The target is ribosomal protein L7Ae from Eubacteriales, a member of a family of small RNA-binding proteins. The site spans helices and an adjoining strand, where hydrophobic side chains lie among lysines and acidic residues.

Target sequence: MNQNLKNFYQLLGLSLRAGKLVVGETLCQKAIRMRKAKLVIISEEASPNTLKKFVNMCKYYKTDYVVVGSKEMLGRAVGKGSRTVLAVTDEGLKEALLKQLQNSEMPVRG

The starting binder is an antibody Fv: VH: QVQLVQSGAEVKKPGASVKVSCKASGYRFRVSDMNWVRQAPGQGLEWMGWIFPLIGNTNYAQKVQGRVTMTADTSTSTAYMDLRSLRSDDTAVYYCARTSLSLLYRGLDVWGQGTTVTVSS VL: DIVMTQTPLSLSVTPGQPASISCKSSQSLVLPDGNTALYWYLQKPGQPPQLLIYKASNRFSGVPDRFSGSGSGTDFTLKISRVEAEDVGIYYCMQEYDEPITFGQGTKVEIK

In silico complex, binder last:
Amino acid sequence: MNQNLKNFYQLLGLSLRAGKLVVGETLCQKAIRMRKAKLVIISEEASPNTLKKFVNMCKYYKTDYVVVGSKEMLGRAVGKGSRTVLAVTDEGLKEALLKQLQNSEMPVRG
Amino acid sequence: QVQLVQSGAEVKKPGASVKVSCKASGYRFRVSDMNWVRQAPGQGLEWMGWIFPLIGNTNYAQKVQGRVTMTADTSTSTAYMDLRSLRSDDTAVYYCARTSLSLLYRGLDVWGQGTTVTVSS
Amino acid sequence: DIVMTQTPLSLSVTPGQPASISCKSSQSLVLPDGNTALYWYLQKPGQPPQLLIYKASNRFSGVPDRFSGSGSGTDFTLKISRVEAEDVGIYYCMQEYDEPITFGQGTKVEIK
Repeated sequence: MNQNLKNFYQLLGLSLRAGKLVVGETLCQKAIRMRKAKLVIISEEASPNTLKKFVNMCKYYKTDYVVVGSKEMLGRAVGKGSRTVLAVTDEGLKEALLKQLQNSEMPVRG
Repeated sequence: QVQLVQSGAEVKKPGASVKVSCKASGYRFRVSDMNWVRQAPGQGLEWMGWIFPLIGNTNYAQKVQGRVTMTADTSTSTAYMDLRSLRSDDTAVYYCARTSLSLLYRGLDVWGQGTTVTVSS
Repeated sequence: DIVMTQTPLSLSVTPGQPASISCKSSQSLVLPDGNTALYWYLQKPGQPPQLLIYKASNRFSGVPDRFSGSGSGTDFTLKISRVEAEDVGIYYCMQEYDEPITFGQGTKVEIK
């Protein structure tokens, strides 16, 4: 696992300790509907029904989302067992998390 | 490096169907929307819809609803656009274009080379 | 559907001179996070469109600094400070605020 992905999971843990992370499908759905969710993180291992539900909700409410990680890795990041959906409620932490994911995808030019 | 490579040009009669392929490489194909955009000769760009490859859900533009089927094969990282009941005004260059995996900029950041479909009687 | 209106539809520019293209949306493109879902593309002759500007004002990687985007809400501008021969083609604005994704009509830029 590259360092940017390690940093991503570490920031999720920090987000939880700062009170800026919502855990679990029911609470994440509520956070999206109330426009409190700033970034929704959905496991790649989520069921097709769960993926469709959250992708459609995020598109409708114009909430940013990413599909990344195993249920085990998301759970470990927040000090819990397997987790399918998380929601970040802070814009600053969202930006920091997305920067780590961007650095794992984009080639450096120059 | 991210690449989208499309199938070759097609010549069709009205009423036929066409299936255009788009083979992706260099990124996480499964979790990025693949869009299809067409351009009639001398005209602008028209979005046709997207597919999310991991679960196969789609959203189609109203103008092509009922005539288009978009599919994806995650094992070969290939997206397909099947357009049925072709008419002469379906003559266009058809592009696949991915939605960026980077939420910092989003947009259609990588495009295929285009596939010319000519519908003539 | 969000209508994107470009002006002018055609420009003929002396090399080295500036060019300016306007794009207007039928509604605000401002997202909940404050960013603007407006993009500019260049389609060179015989090529697919290529991304120039994302989120109204940010140059995509590898795009020369003679290109700049500005505006917010519903009124947007693409400027080329010094047009070069490689800049010829059709410029499109695009919104990704709502589906269907929609483009402006295009602005053809030529060298005279």

Numbering runs sequentially along each chain and follows no antibody scheme. All structures and binding outcomes here are computational estimates, and none has been measured.

In the starting model, CDR-H1 lies against target Glu44 and Val67, CDR-H2 follows the target helix from Pro48 to Lys59, and CDR-H3 reaches between the strand around target Tyr65 and the helix bearing target Leu98. The light chain gathers mainly around target Lys62. Each mutant is built on and compared with the working design, meaning the best so far, which is initially this Fv.

## Mutant 1: light D98K

For light D98K, in CDR-L3, the predicted outcome is essentially no change in affinity. Light Asp98 forms a salt bridge with target Lys62, whereas the lysine finds no lasting partner. Since even a charge reversal is tolerated, this bridge probably contributes little. The aspartate stays.

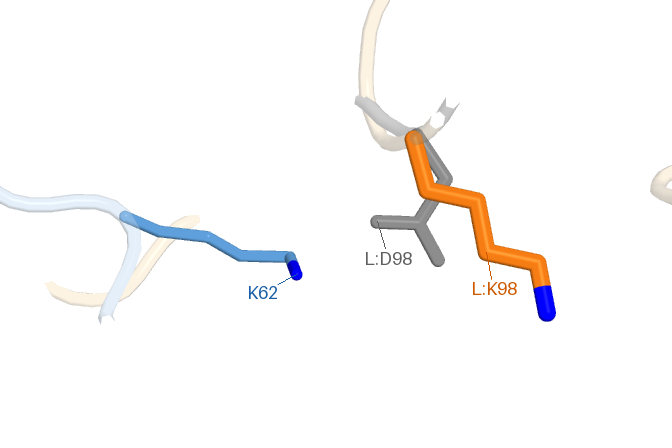
Light D98K beside target Lys62, with the old side chain in gray, the new one in orange and the target in blue. Only one of the repeated predictions is pictured each time, with dashes for its possible hydrogen bonds; the text counts only contacts that most of the models share.

## Mutant 2: heavy V31M

Carrying heavy V31M, in CDR-H1, the binder is expected to attach far less firmly. Heavy Val31 rests against target Val67. Methionine keeps that contact and reaches target Glu44 too, but heavy Arg28 loses its hydrogen bond to the target Val67 backbone. The longer side chain seems to win its extra contact at a neighbor's expense, and valine is retained.

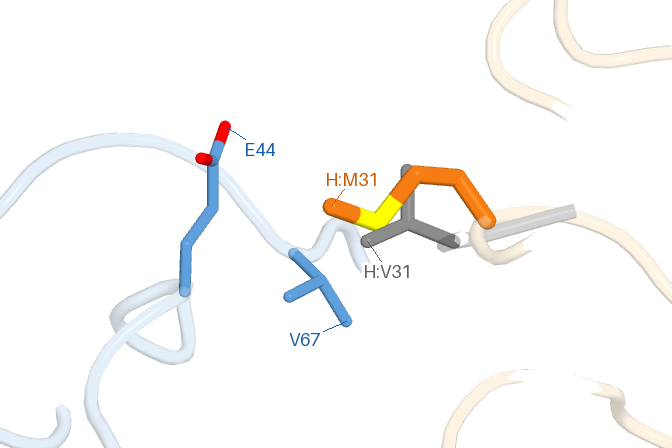
Heavy V31M with target Glu44 and Val67.

## Mutant 3: heavy R28F

Heavy R28F is computed to be strongly unfavorable. Heavy Arg28, in CDR-H1, makes salt bridges to target Glu44 and Glu105 as well as that backbone hydrogen bond. Phenylalanine has neither the charge nor the donors for these interactions, which is the likely problem, although the mutant cannot be placed reliably enough to read its contacts.

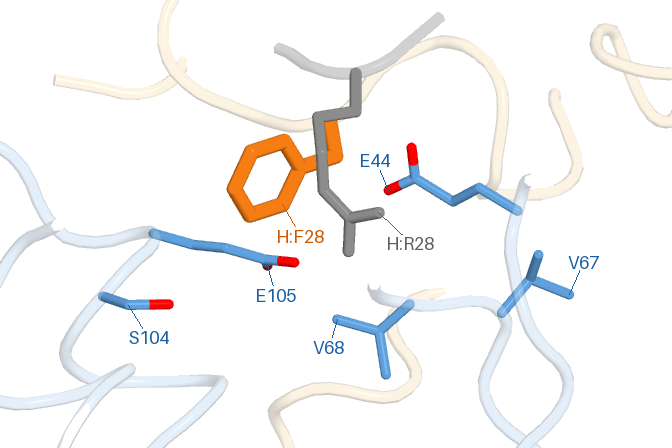
Heavy R28F with target Glu44, Val67, Val68, Ser104 and Glu105.

## Mutant 4: heavy V31F

Following heavy V31F, the binder is predicted to bind much more weakly. A rigid aromatic ring replaces the compact valine beside target Val67, and no trustworthy binding geometry emerges. Crowding would fit with the methionine result, but it remains an inference.

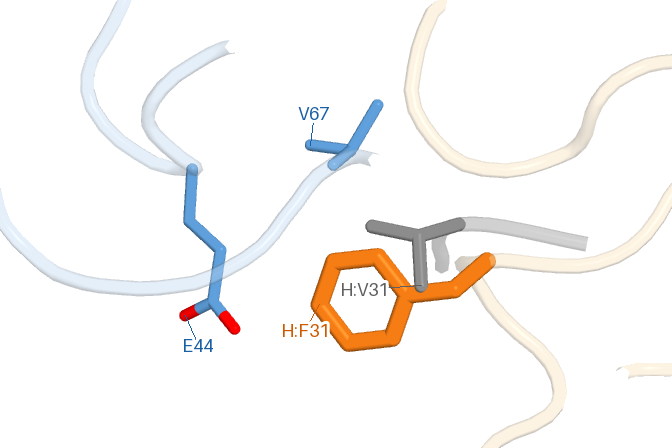
Heavy V31F with target Glu44 and Val67.

## Mutant 5: heavy R28A

For heavy R28A, the prediction is a large loss of affinity. Alanine removes the guanidinium group that links target Glu44, Glu105 and the Val67 backbone, and the modelled complex is again too uncertain to interpret. A small replacement fares as poorly as phenylalanine, which points to the missing arginine chemistry more than to a clash.

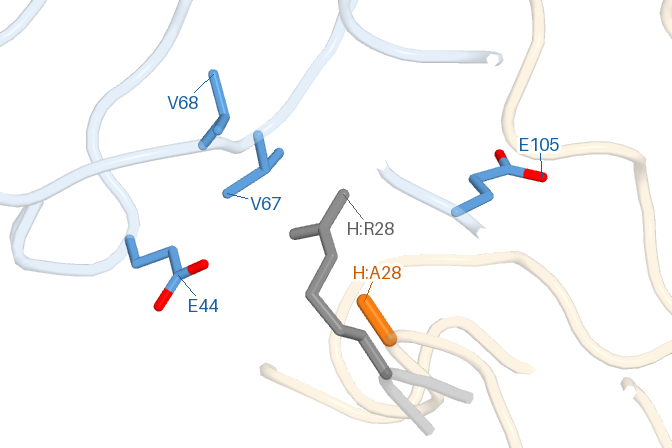
Heavy R28A with target Glu44, Val67, Val68 and Glu105.

## Mutant 6: heavy R28Y

With heavy R28Y, the binder is expected to hold the target less firmly. Tyrosine gives up the arginine's salt bridges and backbone hydrogen bond and leans on target Met106 instead. That contact may be why the loss is milder than with phenylalanine or alanine, but it appears to be only partial compensation. Arginine stays.

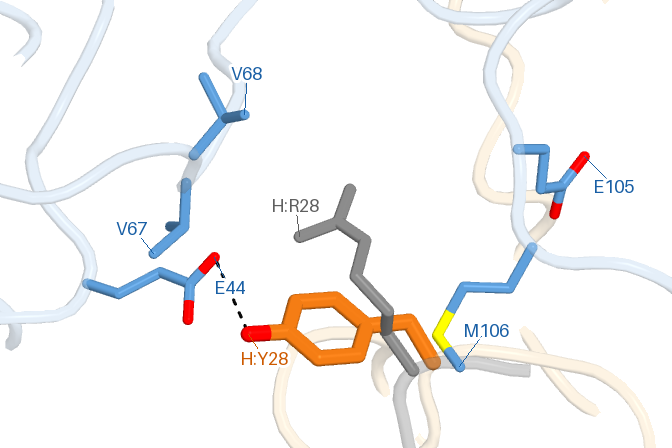
Heavy R28Y with target Glu44, Val67, Val68, Glu105 and Met106.

## Mutant 7: heavy V31L

Heavy V31L is modelled as highly unfavorable. Like methionine, leucine adds target Glu44 to the valine's contact with target Val67, and again heavy Arg28 suffers, losing both its backbone hydrogen bond and its bridge to target Glu105. All three larger replacements fare badly, suggesting that there is little spare room beside the arginine. The working design is still the starting Fv.

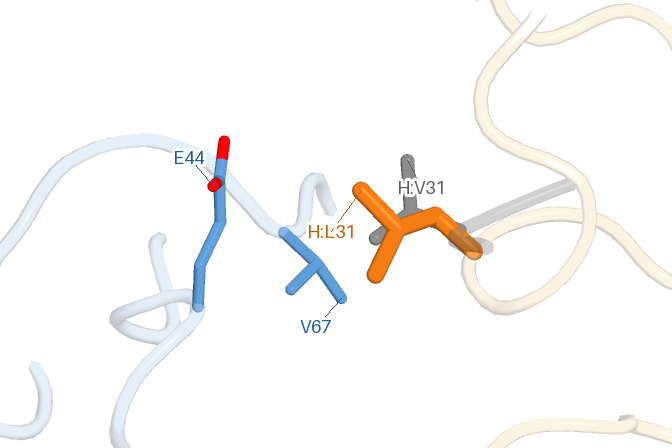
Heavy V31L with target Glu44 and Val67.

## Mutant 8: heavy L103D

After heavy L103D, in CDR-H3, predicted binding is far weaker. Heavy Leu103 nestles against target Asp64, Tyr65, Val66 and Leu98. The mutant has no dependable placement, but aspartate would plausibly forfeit the hydrophobic packing while bringing a negative charge near target Asp64. Leucine is kept.

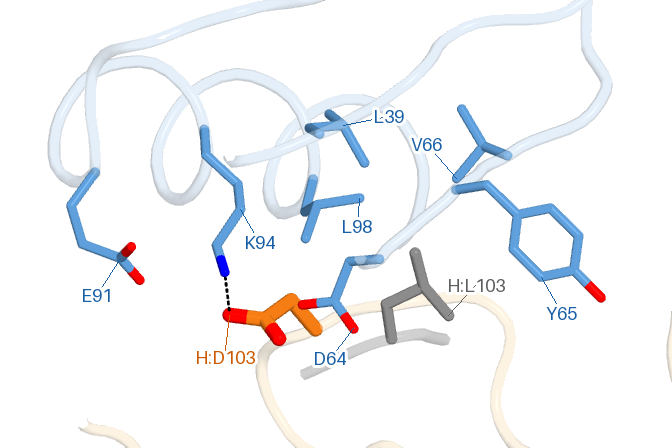
Heavy L103D with target Leu39, Asp64, Tyr65, Val66, Glu91, Lys94 and Leu98.

## Mutant 9: heavy Y105F

For heavy Y105F, also in CDR-H3, computed affinity is about unchanged. The tyrosine has no persistent contact with the target, and phenylalanine only grazes target Gln102. The hydroxyl apparently matters little, and the substitution is not carried forward.

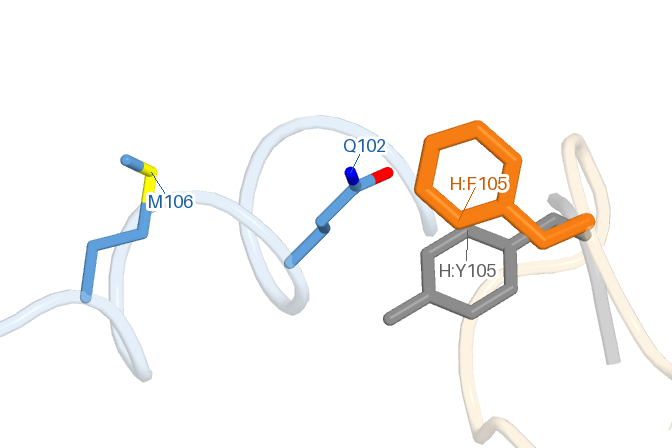
Heavy Y105F with target Gln102 and Met106.

## Mutant 10: heavy Y105W

Carrying heavy Y105W, the binder is predicted to attach more firmly. Tryptophan lies against target Gln102, which the tyrosine does not steadily engage, and over in CDR-H2 heavy Phe52 gains a contact with target Val67. The broader indole probably spans a gap that a single ring can scarcely cross, offering a flat face to the glutamine. This mutant becomes the working design.

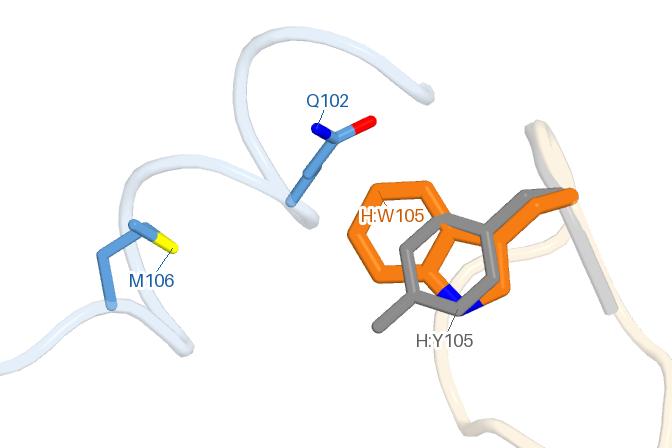
Heavy Y105W with target Gln102 and Met106.

## Mutant 11: heavy F52L

Heavy F52L is computed to be unfavorable. In the working design, heavy Phe52 sits against target Val67, whereas leucine merely brushes target Val55. Both side chains are hydrophobic, so the ring's reach or shape is the likely difference. Phenylalanine stays.

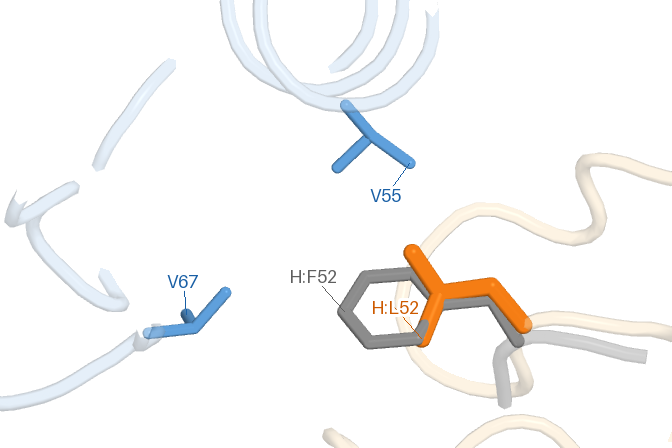
Heavy F52L with target Val55 and Val67.

## Mutant 12: heavy W105T

Following heavy W105T, the binder is expected to bind more weakly. Threonine loses the tryptophan's contact with target Gln102 and finds no other. Heavy Ser102 and Leu104 pick up contacts with target Gln102 and Leu98, respectively, while light Leu31 comes away from target Lys62. These adjustments do not seem to make up for the indole, and the working design keeps its tryptophan.

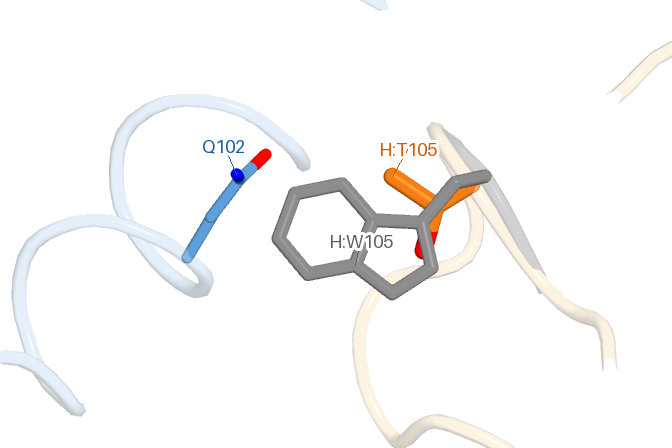
Heavy W105T with target Gln102.

## Mutant 13: heavy N57L

For heavy N57L, in CDR-H2, the predicted outcome is a gain of affinity. The asparagine lies against target Lys52; leucine preserves that contact and adds target Val55. A lysine is hydrocarbon for most of its length, so together with the valine it presents a surface that probably suits leucine better than a polar amide. The substitution joins heavy Y105W in the working design.

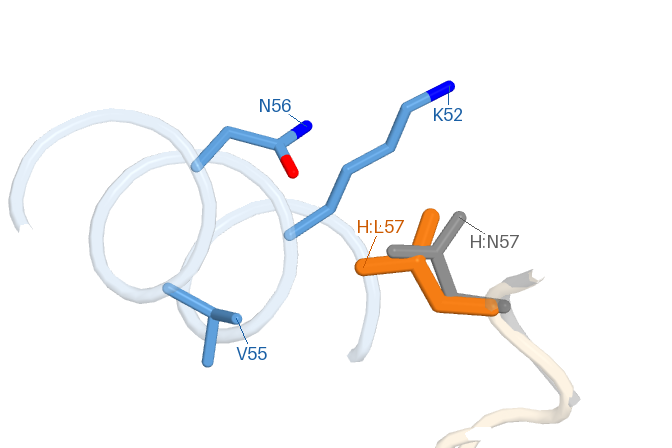
Heavy N57L with target Lys52, Val55 and Asn56.

## Mutant 14: heavy S102G

With heavy S102G, in CDR-H3, the binder is expected to attach about as firmly as before. The serine's hydrogen bond to target Gln102 disappears, and glycine makes no stable contact. Elsewhere, heavy Val31 meets target Glu44 and heavy Leu101 meets target Glu105, while light Asp33 approaches the like-charged target Glu91. These gains and penalties may roughly cancel. Serine is retained.

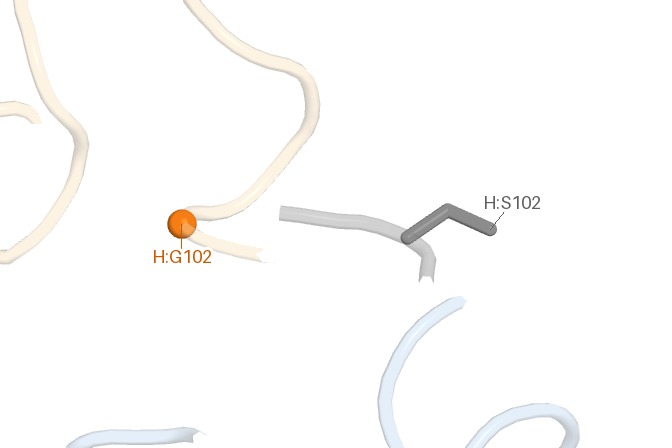
Heavy S102G, with the old binder laid onto the new pose and no target residue near enough to draw.

## Mutant 15: heavy F52L

Heavy F52L, now made alongside heavy Leu57, is again predicted to be unfavorable. Here the phenylalanine only skims target Leu51, Val55 and Val67, and leucine keeps just a glancing contact with target Val55. Such faint contacts do not fully explain the loss; the ring may also help shape CDR-H2. It stays in place.

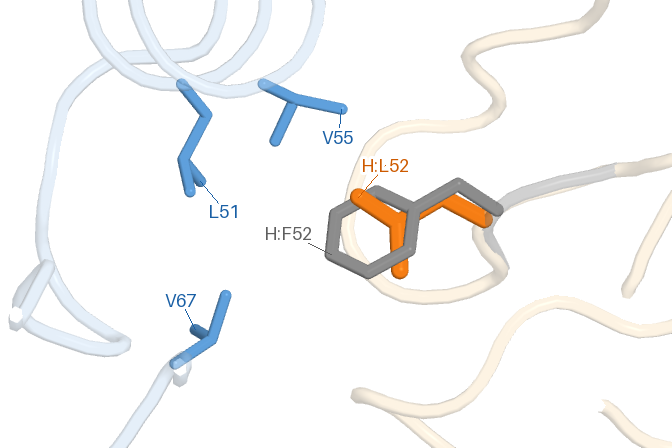
Heavy F52L with target Leu51, Val55 and Val67.

## Mutant 16: heavy G56S

After heavy G56S, in CDR-H2, modelled binding is about as strong as before. Neither glycine nor serine maintains a contact with the target, though the residues on either side do. The loop seems to accept a small side chain here without profiting from it, so glycine remains.

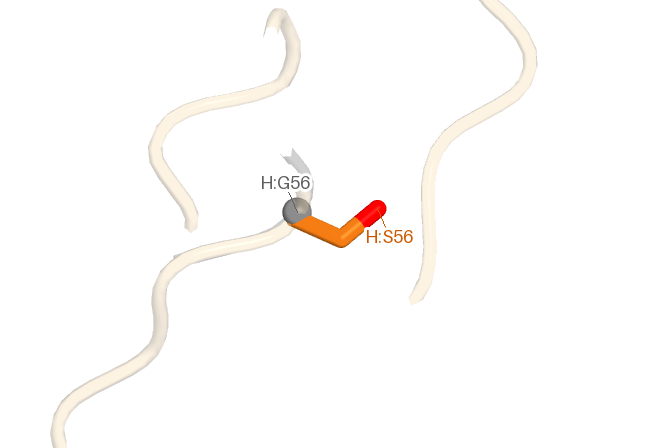
Heavy G56S, with no target residue close enough to be shown.

## The resulting design

The best design overall is mutant 13, which carries heavy Y105W and heavy N57L. Its interface is modelled with confidence, and it is predicted to bind far better than the starting Fv.

Final sequence: VH: QVQLVQSGAEVKKPGASVKVSCKASGYRFRVSDMNWVRQAPGQGLEWMGWIFPLIGLTNYAQKVQGRVTMTADTSTSTAYMDLRSLRSDDTAVYYCARTSLSLLWRGLDVWGQGTTVTVSS VL: DIVMTQTPLSLSVTPGQPASISCKSSQSLVLPDGNTALYWYLQKPGQPPQLLIYKASNRFSGVPDRFSGSGSGTDFTLKISRVEAEDVGIYYCMQEYDEPITFGQGTKVEIK

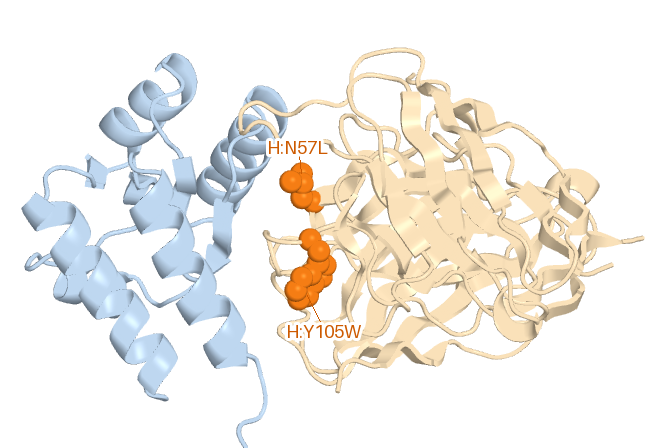
The whole final complex, with the target in pale blue, the binder in pale orange and the side chains from heavy N57L and Y105W as orange spheres.

## What this target wants from a binder

The predictions favor an arginine at heavy 28, where it can pair with target Glu44 and Glu105 and donate a hydrogen bond to the target Val67 backbone. Beside it they favor a compact valine at heavy 31. Heavy Leu103 appears to be another anchor, lying against target Asp64 and Leu98, though aspartate is its only tested replacement.

The predicted gains come from extending the packing against the target's helices: a broad aromatic at heavy 105 for target Gln102, and an aliphatic side chain at heavy 57 for target Lys52 and Val55. At heavy 52, phenylalanine is preferred to leucine in both backgrounds.

The final model also pairs target Lys59 with heavy Asp33 and light Glu99, and sets heavy Trp50, Leu54 and Ile55 along the same helix, but no mutant tests their importance. A visible contact need not be essential, since light Asp98 and heavy Ser102 can each lose a polar interaction with little predicted effect.

The substitutions to avoid, on these predictions, are those that neutralize heavy Arg28, enlarge heavy Val31, put an acid in place of heavy Leu103, or trade the rings at heavy 52 and 105 for smaller side chains.